# Antibody loop changes against a TonB C-terminal domain-containing protein

The target was a TonB C-terminal domain-containing protein from Streptomycetaceae.

Target sequence: MATYQPGVYAFAIVVSDPQRKVRPLEMRSNVTVDRPMTDQEIAQAIVTAAASDFPNEPVLHLRRPSYKLQLRRRH

Starting Fv, with heavy (HC) and light (LC) chains each numbered sequentially: VH: QVQLQQSGAELAKPGASVNLSCKASGYFQVRNYIHWVKQRPGQGLEWIGYININNGKISYNQQFKDKATLTADKSSSTAYMQLSRLTYEDSSVYYCARYLFFVSGGGGFLEVWGTGTTVTVSS VL: DVLMTQIPLSLPVSLGDQASISCRSSQNLLNSNGNNLLEWYLQKPGQSPKLLIYKASNRASGVPDRFSGSGSGTDFTLKISRVEAEDLGVYYCFQSLYSPYTFGSGTKLEIK

All structures and effects on binding were computed predictions, and none was measured.

## CDR-H1 and CDR-H3

Round 1 combined HC F28D with HC E111F, and predicted binding was much weaker. In CDR-H1, F28 had rested against target M27 and F54, while E111 in CDR-H3 only grazed target V8. The variant could not be placed reliably on the target, so its contacts were unknown. Putting a charge beside hydrophobic residues may have hurt, but the two changes could not be separated.

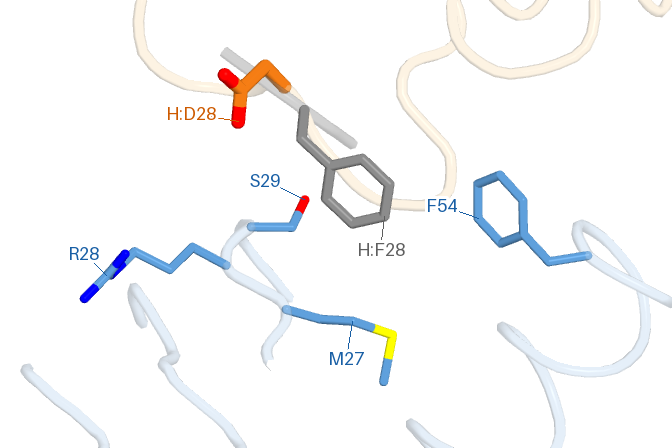
HC F28D with target M27, R28, S29 and F54, showing the old side chain in gray, the new one in orange and the target's residues in blue. The close-ups each come from a single predicted structure, whose polar contacts are dashed; the text counts only contacts that most of the models share.

Round 2 tried HC V103Y in CDR-H3, and predicted affinity fell sharply. The valine had nestled among target V31, T32, V33, M37 and I42, with a backbone-to-backbone hydrogen bond to T32. Again, no dependable bound arrangement emerged. A space that suited a small branched side chain probably could not hold a tyrosine ring.

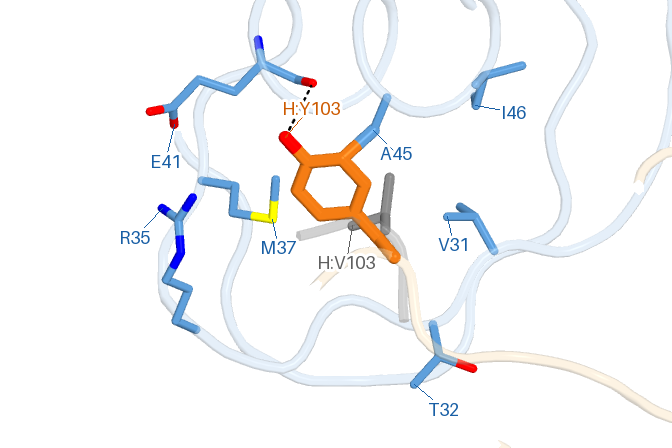
HC V103Y with target V31, T32, M37 and I46.

In round 3, HC R31W and HC S104H together gave weaker predicted binding. R31, in CDR-H1, had touched target A49 and hydrogen-bonded through its backbone to target D53. Tryptophan lost that bond but reached target F11, V31 and I46. In CDR-H3, histidine exchanged the serine's hydrogen bonds to target D34 for one to target R35. Nearby, HC F28 left target M27 and F54, and HC Q29 switched its hydrogen bonding toward target R28. The added hydrophobic contact apparently did not make up for these losses, though neither change could be blamed alone. The starting design remained the running best.

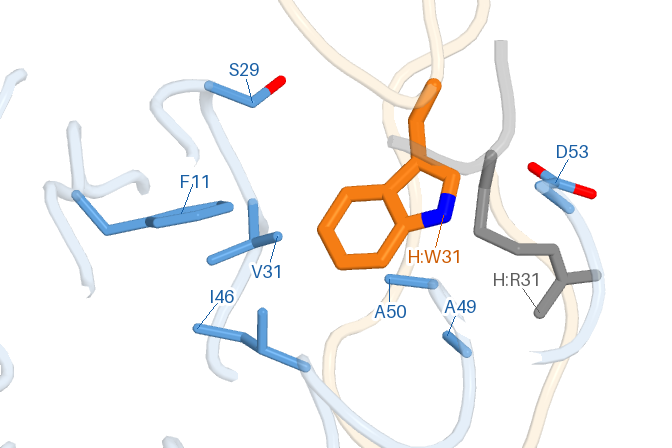
HC R31W with target F11, V31, I46, A49 and D53.

## The strand and helix face, and the light-chain loops

Round 4 paired HC F101W with LC N35D, and predicted binding became much stronger. In CDR-H3, F101 had lain against V31 on a target strand and A49 on a target helix, with its backbone bonded to that of target T32. Tryptophan kept all of this, reached target I46 and added a hydrogen bond to the target N30 backbone. An indole offers both a larger surface and an NH donor, which phenylalanine lacks.

In CDR-L1, N35 had only brushed target D34, and aspartate put a like charge beside it. LC K55 also lost its hydrogen bond to the backbone of that target residue. The tryptophan therefore seemed the likelier source of the gain, although it was not tested alone. Both changes entered the running best.

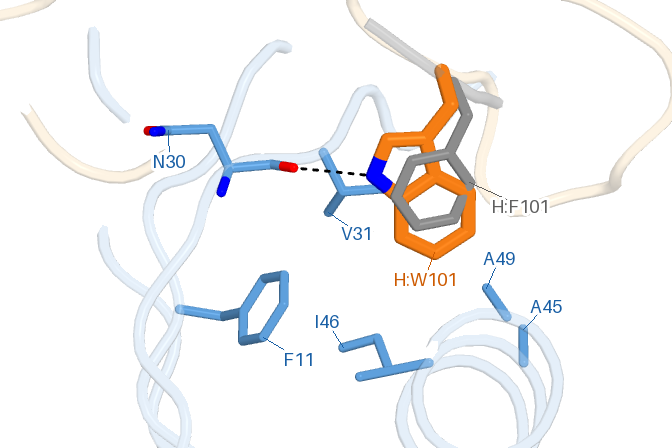
HC F101W with target N30, V31, I46 and A49.

With HC F28I in round 5, predicted affinity was about the same. By then F28 only skimmed target S29, and isoleucine made similarly faint contact with target R28 and S29. The ring seemed to have been contributing little, and the change was not kept.

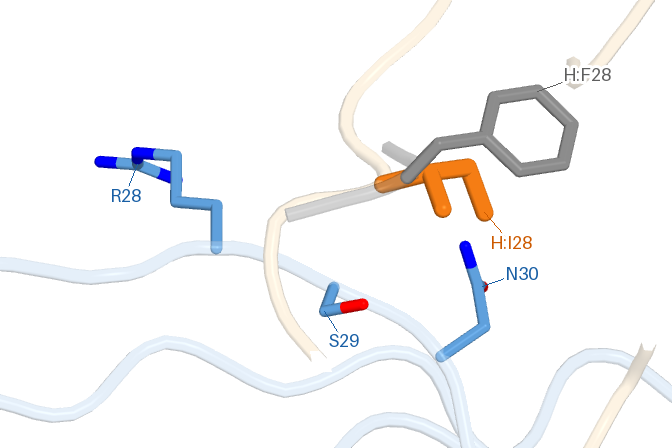
HC F28I with target R28, S29 and N30.

Round 6 made HC W101I, which left predicted affinity far lower. Isoleucine retained target V31 and the backbone bond to target T32, but lost target I46, A49 and the N30 hydrogen bond. HC V30 also came away from target F11 and S29. Hydrophobicity alone was apparently insufficient here, since the shorter side chain did not span from strand to helix.

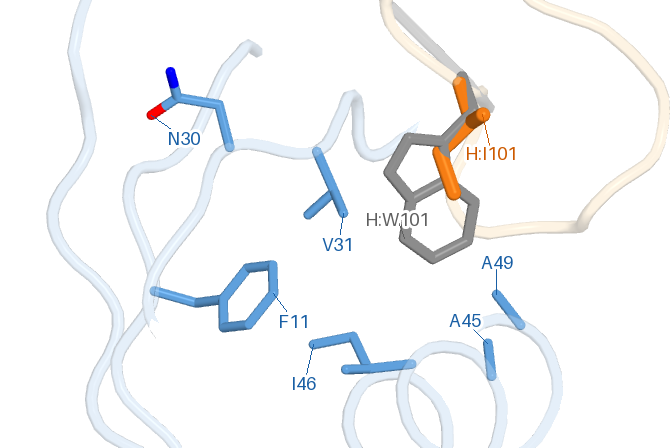
HC W101I with target N30, V31, I46 and A49.

Round 7 tested HC F28I alongside LC Y98H, and predicted binding was essentially unchanged. This time the isoleucine lay against target N30. LC position 98, in CDR-L3, had no consistent target contact with either side chain. Both positions looked peripheral, and neither change was carried forward.

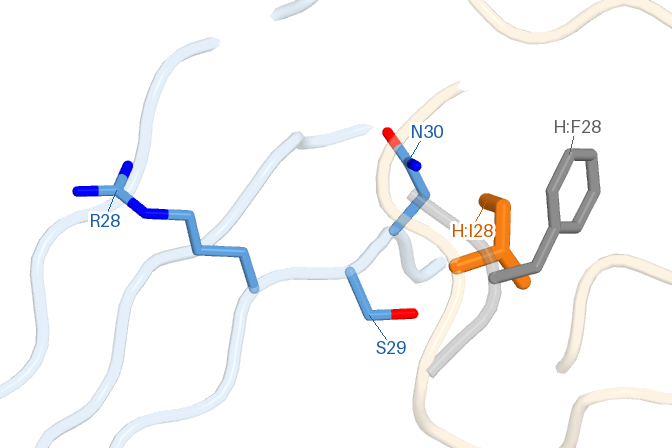
HC F28I with target R28, S29 and N30.

## Around target D53, V8 and T32

HC N32P, in round 8, left predicted affinity roughly level. This CDR-H1 residue had made a backbone hydrogen bond to target D53, whereas proline, which has no backbone NH, only brushed it. That bond seemed dispensable, but the running best kept its asparagine.

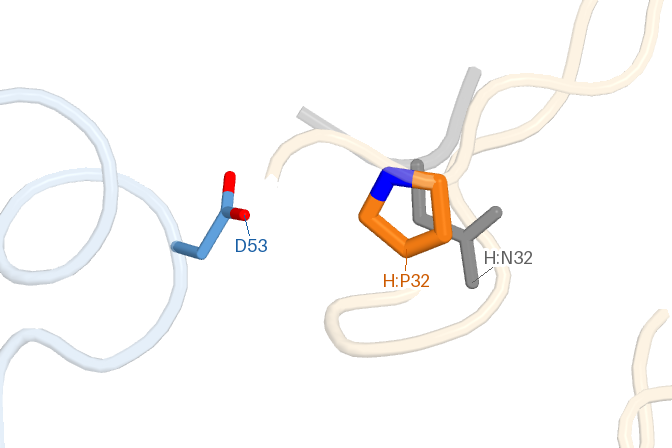
HC N32P with target D53.

Round 9 introduced HC L100F in CDR-H3, and predicted binding was far weaker. Leucine had fitted against target V8, N30 and V31, and phenylalanine kept only V8. HC V30 lost contact with target S29, and HC E111 lost the salt bridge it made to target R74 in the running best. The rigid ring probably fitted poorly and disturbed its neighbours.

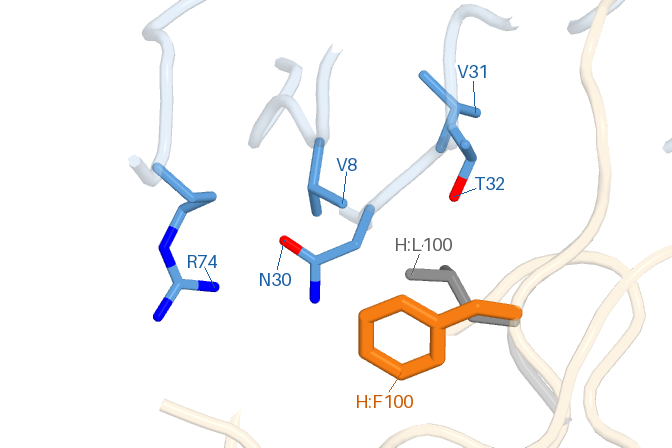
HC L100F with target V8, N30, V31 and R74.

For HC L100Y in round 10, predicted affinity was also much lower. Tyrosine touched target V8 and N30 but missed V31. The same neighbouring contacts disappeared as with phenylalanine, along with the hydrogen bond from HC W101 to target N30. This again suggested that an aromatic ring was the wrong shape for the site.

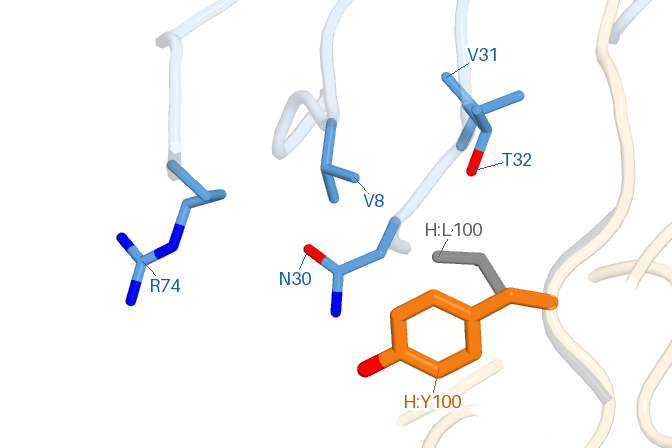
HC L100Y with target V8, N30, V31 and R74.

Round 11 brought together HC F109Y and HC E111D, both in CDR-H3, with little effect on predicted binding. Tyrosine preserved the ring's contact with target T32 and added a hydrogen bond to it. Aspartate, shorter than glutamate, lost the salt bridge to target R74. A gain and a loss may have cancelled, or neither may have mattered much. The pair was not kept.

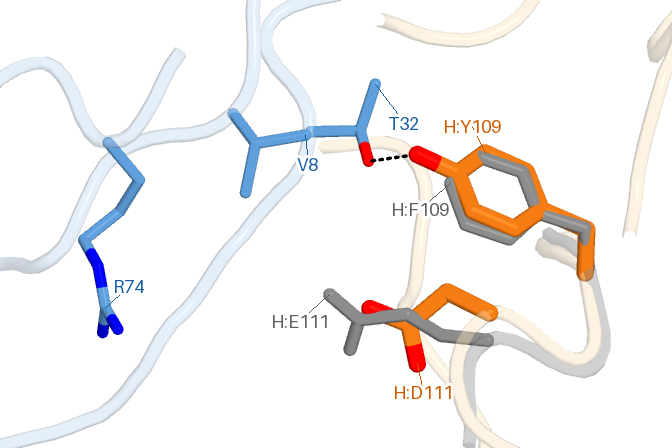
HC F109Y and HC E111D with target V8, T32 and R74.

In round 12, HC L100Q lowered predicted affinity. Glutamine hydrogen-bonded to target T32 but gave up the leucine's contacts with target V8, N30 and V31. HC V30 lost target F11 and S29, and HC W101 lost its bond to target N30. Flexibility may have made glutamine less disruptive than the rings, but all three replacements lost target V31, suggesting that leucine's fit there mattered.

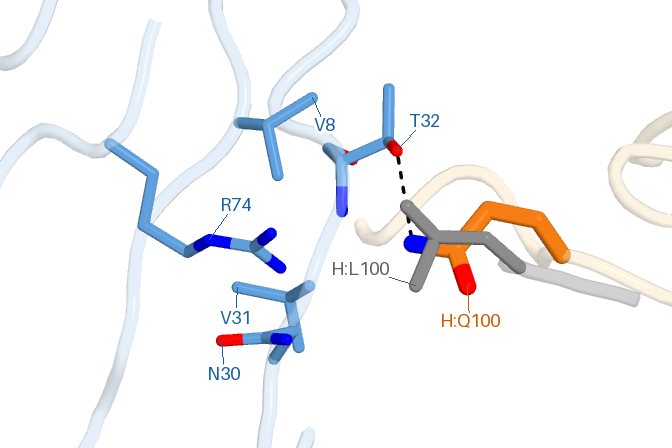
HC L100Q with target V8, N30, V31 and T32.

## Target A49 and the strand edge

Round 13 tried HC R31L, and predicted binding stayed about where it was. Like arginine, leucine touched target A49 and made the backbone hydrogen bond to target D53. Those contacts needed no charge, which probably explained the tolerance. Arginine stayed in the running best.

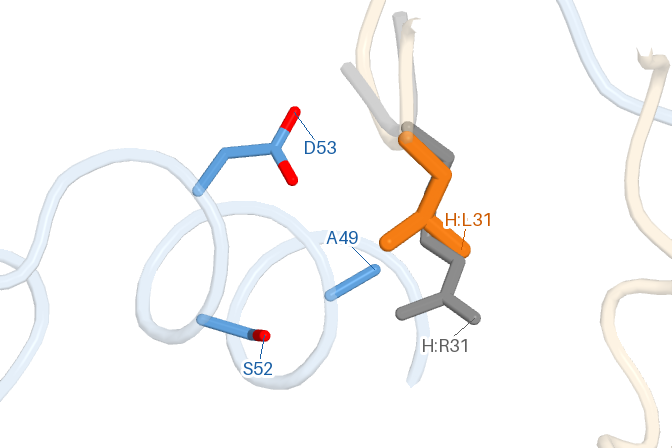
HC R31L with target A49, S52 and D53.

Round 14 made HC F109Y alone, and predicted affinity was higher. The ring still lay against target T32, and its new hydroxyl could pair with the threonine's, adding a hydrogen bond without sacrificing packing. This implied that HC E111D had offset the benefit in round 11, plausibly by losing the salt bridge to target R74. The variant became the running best.

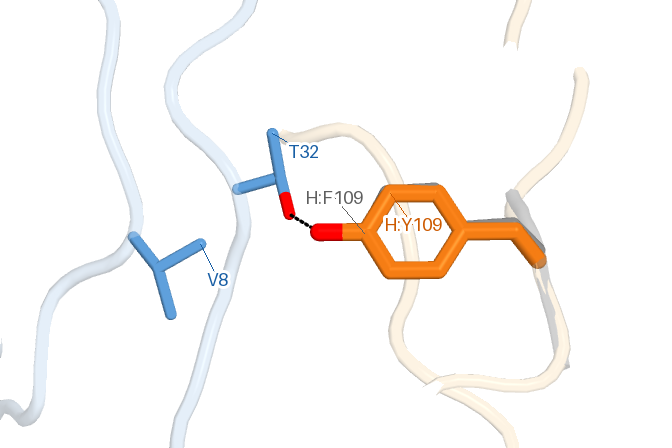
HC F109Y with target V8 and T32.

Round 15 combined HC R31G with HC W101F, and predicted binding weakened. Glycine kept the backbone bond to target D53, but lost the contact with target A49 and the salt bridge that arginine by then made to D53. Phenylalanine retained target V31, T32 and A49 while losing I46 and the N30 hydrogen bond. HC V30 picked up target M27, apparently without compensating. Either change could have contributed, and neither was kept.

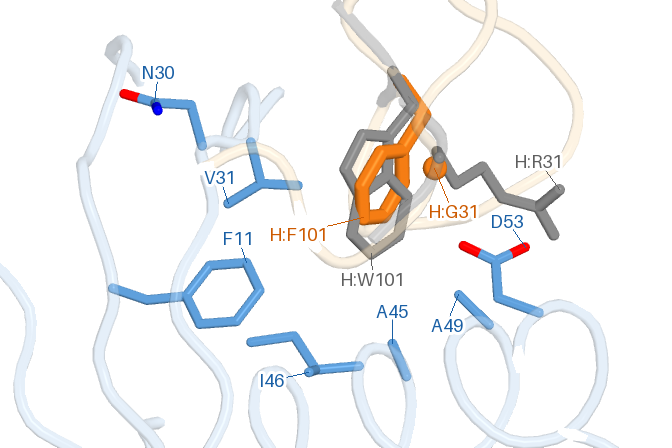
HC W101F and HC R31G with target N30, V31, I46, A49 and D53.

## The whole interface

The overall best came from round 14 and carried HC F101W, HC F109Y and LC N35D. Its interface was modelled with confidence, and its predicted binding was much stronger than that of the starting design.

Final sequence: VH: QVQLQQSGAELAKPGASVNLSCKASGYFQVRNYIHWVKQRPGQGLEWIGYININNGKISYNQQFKDKATLTADKSSSTAYMQLSRLTYEDSSVYYCARYLWFVSGGGGYLEVWGTGTTVTVSS VL: DVLMTQIPLSLPVSLGDQASISCRSSQNLLNSNGDNLLEWYLQKPGQSPKLLIYKASNRASGVPDRFSGSGSGTDFTLKISRVEAEDLGVYYCFQSLYSPYTFGSGTKLEIK

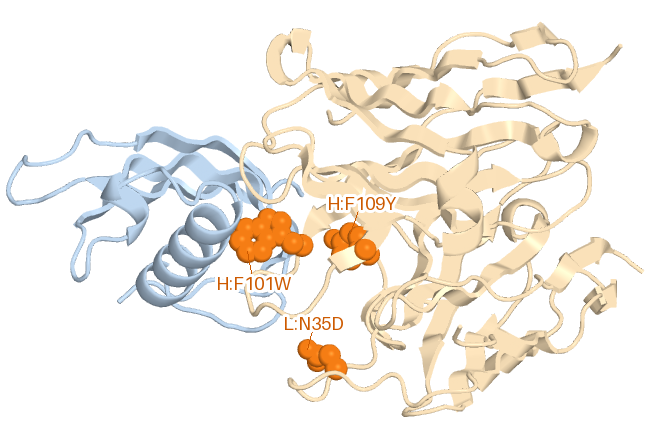
The final complex, with the target in pale blue, the binder in pale orange and side chains that differ from the start as orange spheres.

The predictions favored a CDR-H3 that paired its backbone with target T32 and fitted closely against the neighbouring strand and helix. They preferred leucine at HC 100 against target V8 and V31, tryptophan at HC 101 reaching target I46 and the N30 backbone, and compact valine at HC 103. Tyrosine at HC 109 supplied a hydrogen bond to target T32, and glutamate at HC 111 appeared to provide the length needed to reach target R74.

Around that core, HC V30 covered target F11, A49 and A50, while HC S104 and LC K55 engaged target D34, though their individual contributions were not isolated. HC 28, 31 and 32 each tolerated a substitution, and the value of LC N35D remained unresolved. The predictions argued against aromatic rings or glutamine at HC 100, a short aliphatic side chain at HC 101 and a bulky ring at HC 103.